The target is dephospho-CoA kinase from Planctomycetota, and the binder is an 80-residue minibinder.

Target sequence: MPVIGLIGGIGGGKSAAASILAGRGAEVVDADAVGHEVLRRPEVARRVAERFGPGAIAADGRVDRRALGRVVFADPAARRDLEAIVHPPMFEEFERRIAAARSRGDAPLVVLDAAILLESGWDRACDAVAFVDAPREARLDRVRRDRGWSDAELTAREAAQWPLERKKARADHVLTNDGDPARLEAEVDRLLMKLAPAEPAP

Starting binder sequence: SDERAKALLLKIGKLMIEARKLNEEGKLSEEEFDYIFSILYFIFAEIDEGLDDGFDDEELLDEFEEKVEELRKRIEKAKQ

A model of the two together, with the target as the first chain:
Amino acid sequence: MPVIGLIGGIGGGKSAAASILAGRGAEVVDADAVGHEVLRRPEVARRVAERFGPGAIAADGRVDRRALGRVVFADPAARRDLEAIVHPPMFEEFERRIAAARSRGDAPLVVLDAAILLESGWDRACDAVAFVDAPREARLDRVRRDRGWSDAELTAREAAQWPLERKKARADHVLTNDGDPARLEAEVDRLLMKLAPAEPAP
Amino acid sequence: SDERAKALLLKIGKLMIEARKLNEEGKLSEEEFDYIFSILYFIFAEIDEGLDDGFDDEELLDEFEEKVEELRKRIEKAKQ
């Protein structure tokens, strides 16, 4: 059972590809959801309070992300310390979910859906990386419709990430998303065929 | 305000593009680039998240604008 990292550009349809994969029986591990879970763990909150002070913790004992942000925003060393607290338990949770899926044996693959997959080095948990590739015009149309963003706003947000060509160069597979849902479904089905050990004869 | 926050977000985006270009040209060291870019990125992410709900923390925007201006001056110095 392979583990696939899923990446793409802003507005590129990565979530649509993940949904199609889930409909084909894939186990999807959502890194944002894992991150939120990790931040609720009492031992993580304790480590955050120890490093950054009790002001980083809300009254309910959870990490106060806005308060923590004010403490760390201008200090890259402090942000690296925060990542050192949060990323290891996140990666352990990825590995636990991958192992659980392998133990059940009922999924054709696991998808690790992480916006910072390459930046964090979490691609080391993956057997391969798939890039959801959409033309900029299609991505702009989607963010205009869904978020009301201008071209300049999309450009500014793209500047905050690795250039798309760098991400695409690191991918083992490219899924073309030209705006036609049937095309994306076919691309996903082709990926699944490539990852299967052999197609059984009827 | 949302207008103020959006203007800062666009300014940060332009600065991130400039910093990456200067680093590729060897005019910013990897250390200076990492310092500038990581701070710009964090402020960008905070503004972007805040715009979803309406950005009304003018004191925080003051802090962000001050830091962004400091980083802009570092970028300008690197062009020399």

Structures and effects alike are computed, not measured: each effect reported here rests on an interface score from a structure prediction model.

The first candidate carried two substitutions, E49M and E63M. In the starting design, the parent for this round, E49 sat on the binder's second helix without a steady contact to the target. E63, on the third helix, formed a salt bridge with the target's R70. The double substitution was predicted to bind better, so both methionines were carried forward. M49 now lay against the target's R65, and M63 had traded the salt bridge for contact with F73. A likely reason is that methionine's greasy side chain suits the aromatic F73, while the binder's D57 still offered R70 a negative partner. The two changes were not separated, so neither can claim the gain.

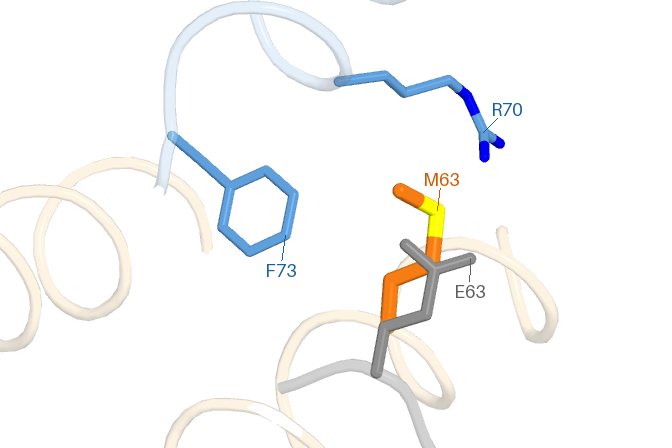
Close-up of E63M with target residues R70 and F73; the old side chain is gray, the new one orange and the target's residues blue. The close-ups each come from a single predicted structure, whose polar contacts are dashed; a bond that most other predictions lack is treated as absent in the text.

Next came I39E with D48L, both on helix 2. I39 packed against the target's A74 and P76, while D48 both touched R157 and formed a salt bridge with it. This candidate was predicted to bind far worse, and the parent stayed as it was. The model could not place either new side chain reliably, so there are no new contacts to read. One plausible problem is a swap of characters: a charge arrived where the target offers nonpolar A74 and P76, and a charge vanished opposite an arginine.

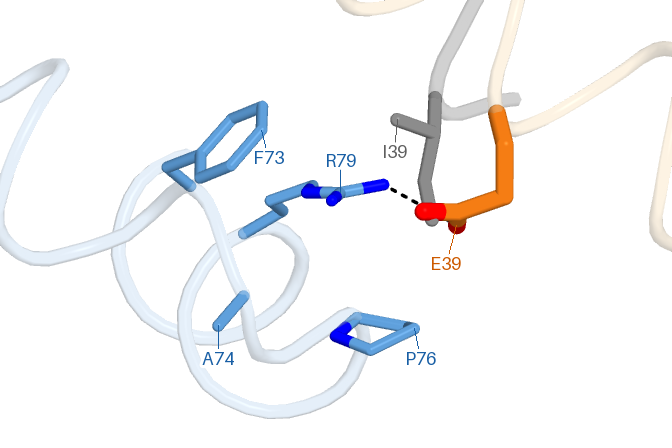
Close-up of I39E with target residues F73, A74, P76 and R79.

L10A changed a single residue on helix 1. L10 had packed against the target's A152 and E153. The substitution was predicted to weaken binding by a large margin, and leucine was kept. A10 made no steady contact with the target at all. Alanine is probably just too small to fill the space that leucine occupied.

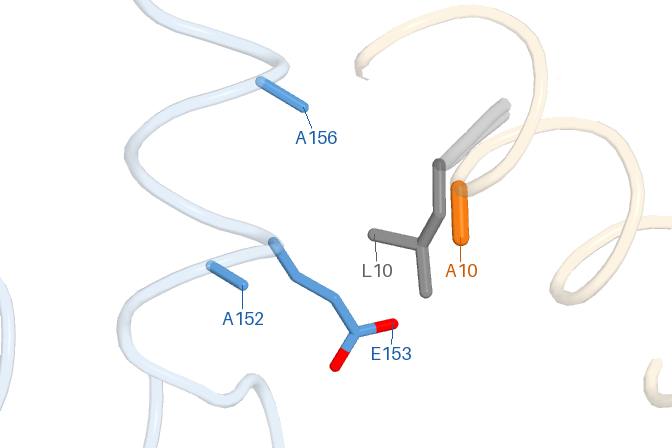
Close-up of L10A with target residues A152, E153 and A156.

The following candidate paired S38Y with D48W on helix 2. S38 hydrogen-bonded to the target's R79 through both its backbone and its side chain, and D48 held its salt bridge with R157. Predicted binding was far weaker, so the pair was dropped. Neither aromatic residue settled into a dependable position. Both replacements are much bulkier than the originals, and tryptophan also lacks the charge that paired with R157, but the pair cannot show which change did more harm.

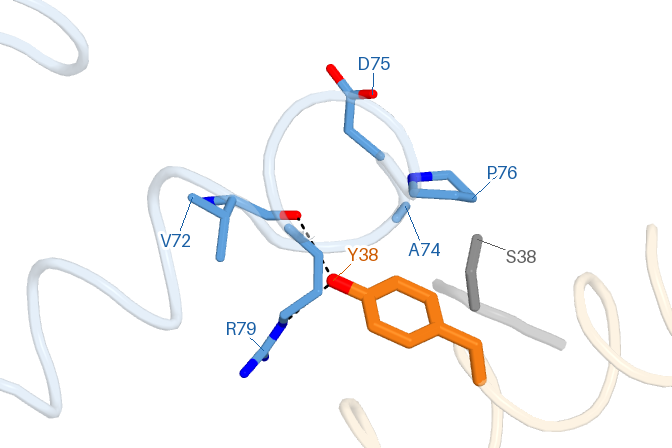
Close-up of S38Y with target residues V72, A74, D75, P76 and R79.

F37V tested another helix 2 position, where the parent's phenylalanine made only slight contact with the target's A159. The candidate scored below the parent, by a clear but not drastic margin, and F37 stayed. V37 had no steady contact. The smaller side chain probably reaches less far, although losing so light a touch may not explain the whole drop.

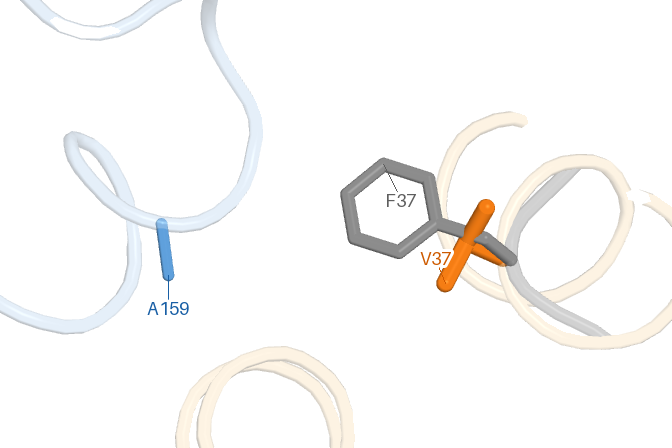
Close-up of F37V with target residue A159.

K67M replaced a helix 3 lysine that packed against the target's F73 and A74. The change was predicted to destabilize the complex, and lysine was retained. M67 kept its contact with F73 but lost A74, and the binder's pose shifted. I39 came away from A74 and P76, and the backbone of S38 lost its hydrogen bond to R79. There were gains too: the side chain of R20 hydrogen-bonded to the backbone of Q161, S38 packed against R79, and E46 packed against R65. The lost nonpolar contacts of I39 may have outweighed them.

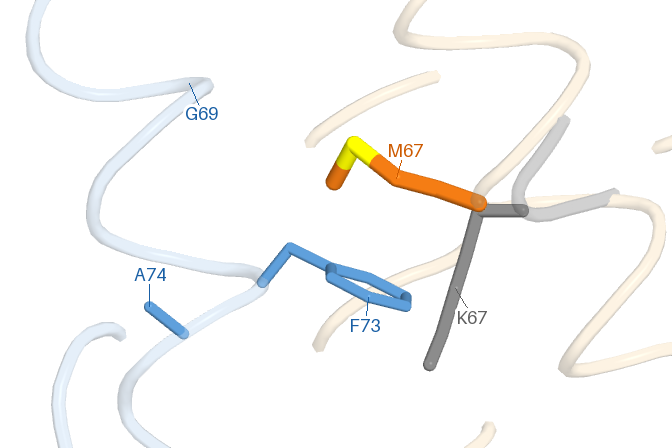
Close-up of K67M with target residues G69, F73 and A74.

On helix 1, K6W and L9V were made together. K6 made only passing contact with the target's E153, while L9 packed against R157. The candidate was predicted to bind far worse, and both original residues remained. Neither new side chain was placed with confidence, so the contacts cannot say why. Tryptophan's bulk and valine's shorter reach are both possible culprits.

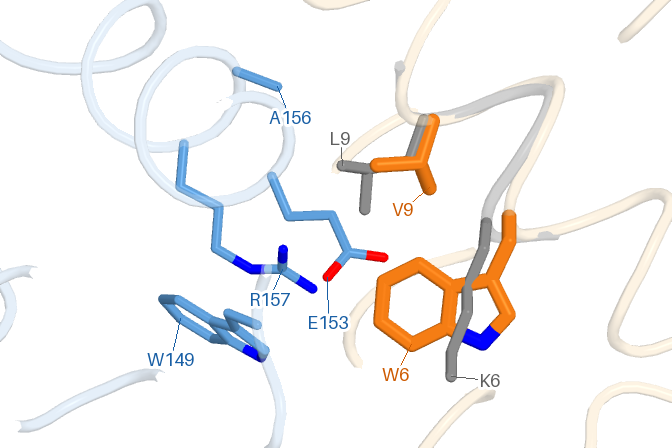
Close-up of K6W and L9V with target residues W149, E153, A156 and R157.

D48S looked at position 48 on its own. The parent's aspartate packed against the target's R157 and formed a salt bridge with it. Serine was predicted to bind worse, a plain loss, and aspartate was kept. S48 still made a hydrogen bond to R157, but a neutral side chain cannot replace the attraction between opposite charges, which is the likely reason for the drop.

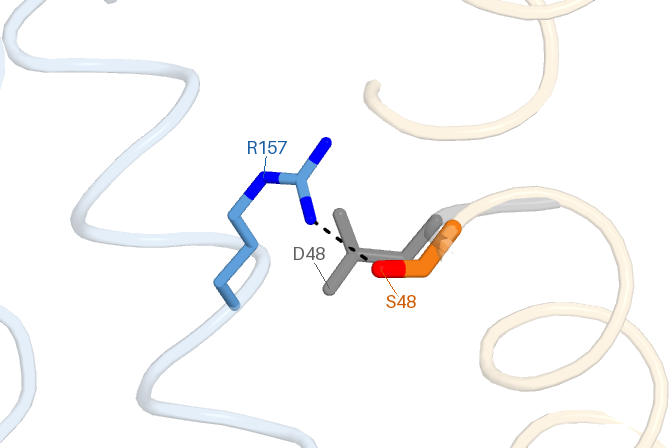
Close-up of D48S with target residue R157.

F37L and D52Q formed the next pair on helix 2. F37 had its light contact with A159, and D52 formed a salt bridge with the target's R147. Together the substitutions were predicted to weaken binding, again plainly, and neither was adopted. L37 and Q52 both lacked steady contacts. Glutamine is close to aspartate in character but carries no charge, so the ionic pairing with R147 was gone. How much of the loss belongs to each position remains open.

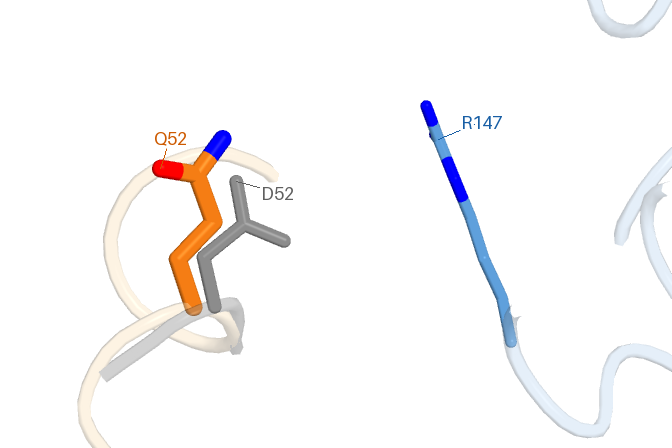
Close-up of D52Q with target residue R147.

D57E was about as conservative as a substitution can be: same charge, slightly longer side chain. D57 lies in the loop before helix 3 and formed a salt bridge with the target's R70. Glutamate was predicted to bind far worse, and aspartate stayed. The model gave no trustworthy position for E57. The extra length may not suit this spot, but the contacts do not explain so large an effect.

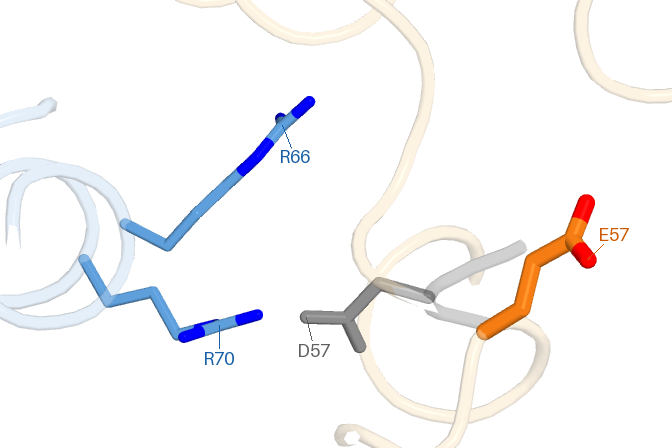
Close-up of D57E with target residues R66 and R70.

D2N and K6L fell near the start of helix 1. D2 had no steady contact with the target, and K6 only brushed E153. This candidate scored above the parent, and both substitutions were carried forward. N2 still touched nothing steadily, whereas L6 packed against E153, and L60 on helix 3 gained contact with R66. Leucine may pack against the nonpolar part of E153's side chain better than lysine did, though the pairing leaves D2N's share unknown.

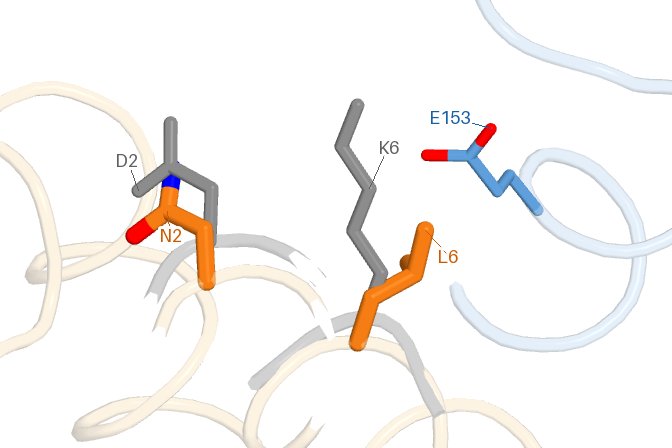
Close-up of K6L and D2N with target residue E153.

S38P and K67L came next. S38 made its backbone and side-chain hydrogen bonds to R79, and K67 packed against F73 and A74. The complex was predicted to be strongly destabilized, so serine and lysine remained. P38 packed against R79 without those hydrogen bonds, and L67 kept only F73. Y35 and I39 lost P76, and F42 lost V72. I39 did pick up F73, and R20 hydrogen-bonded to the backbone of Q161, but R20 also sat near the like-charged R166. Proline tends to disrupt helices, which may have contributed, but the substitutions were not tested apart.

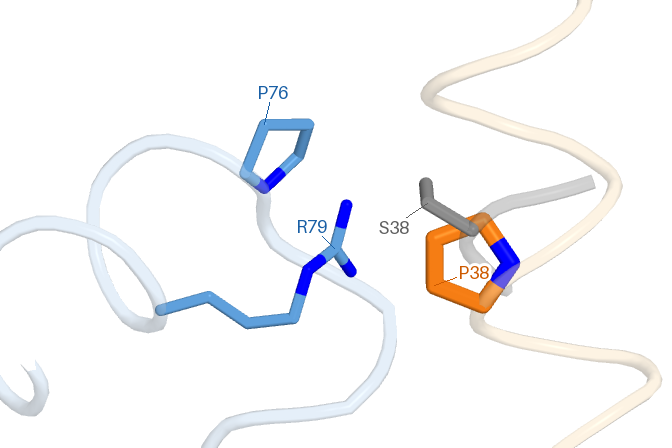
Close-up of S38P with target residues P76 and R79.

F37Y was then combined with D48W. F37 still touched A159 lightly, and D48 still paired with R157. Predicted binding was much weaker, and the parent was unchanged. Neither new residue had a reliable placement. Loss of the negative charge facing R157 is a reasonable suspect, in line with the plain loss seen for D48S alone.

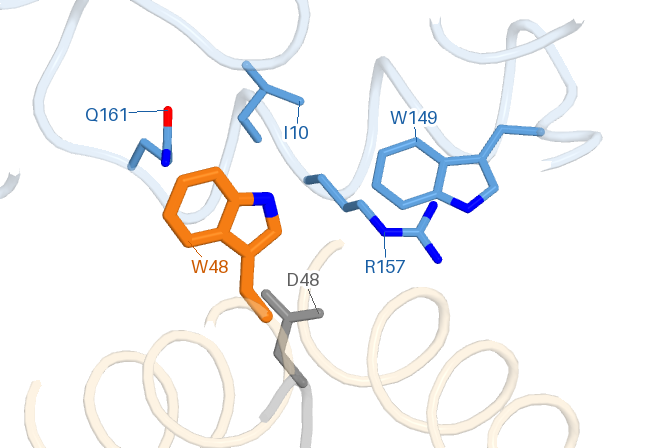
Close-up of D48W with target residues I10, W149, R157 and Q161.

L6M and L60K altered two leucines. L6, now part of the parent, packed against E153, while L60 packed against R66 and R70. The candidate was predicted to bind far worse, and both leucines were kept. M6 held on to E153, and R20 gained contact with P163, but K60 was left with only a faint contact to R70. Placing a positive lysine near two arginines probably brings repulsion, although the effect of L6M was not isolated.

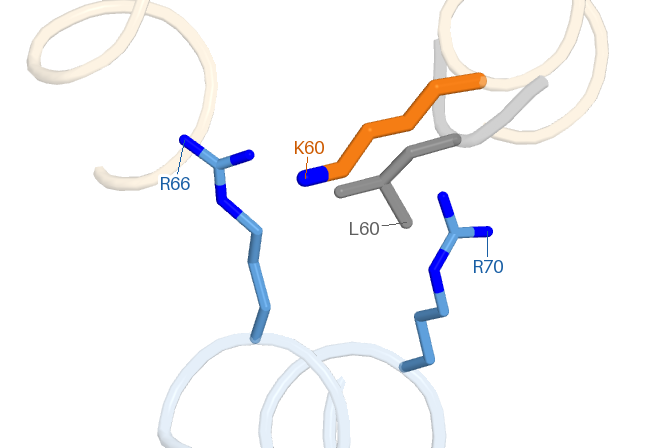
Close-up of L60K with target residues R66 and R70.

F44L changed one helix 2 residue, a phenylalanine that packed against the target's A156, R157 and A160. Leucine was predicted to strengthen binding, and it joined the parent. L44 itself kept only R157. Elsewhere, F37 now packed against A160, and D57 added a salt bridge with R66. The smaller side chain may have made room for these contacts, which would explain how a residue that touches less could help.

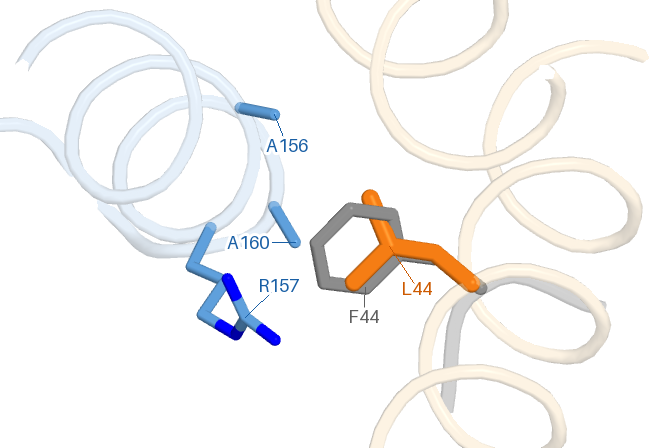
Close-up of F44L with target residues A156, R157 and A160.

That candidate was the best overall, predicted to bind far better than the starting design. It carries D2N, K6L, F44L, E49M and E63M.

Final binder sequence: SNERALALLLKIGKLMIEARKLNEEGKLSEEEFDYIFSILYFILAEIDMGLDDGFDDEELLDMFEEKVEELRKRIEKAKQ

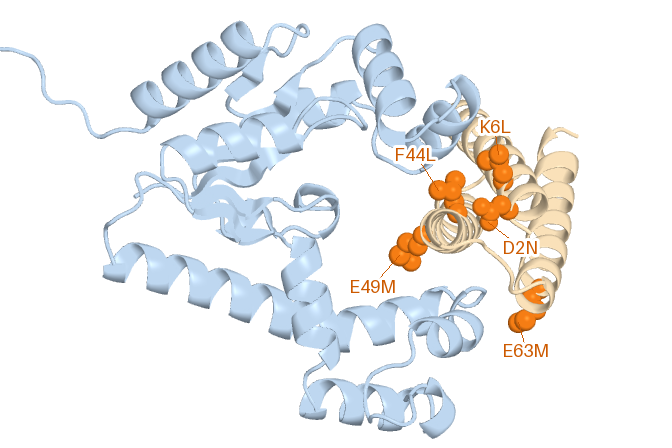
The whole final complex, with the target pale blue, the binder pale orange and the side chains that differ from the start shown as orange spheres.

The predictions favor a binder that answers this target's mix of arginines and nonpolar patches. On helix 1, L10 should stay large and nonpolar to cover A152 and E153, and leucine at 6 looks useful beside it. On helix 2, position 48 needs a negative charge for R157: serine alone was worse, and leucine and tryptophan fared badly in combinations. D57 should remain aspartate, since even glutamate was costly, and D52 probably matters for R147.

Around F73, A74 and P76, the modelled interface uses nonpolar side chains such as I39, F42, F64 and M63, together with K67, whose replacement by methionine was unfavorable. S38 appears best left as a small hydrogen-bonding residue near R79, though both of its replacements were tested alongside other changes. F37 is best kept aromatic and unmodified, while leucine suits position 44. The main things to avoid are lost negative charges opposite arginines, added positive charge near R66 and R70, and shortened side chains where a leucine fills the interface.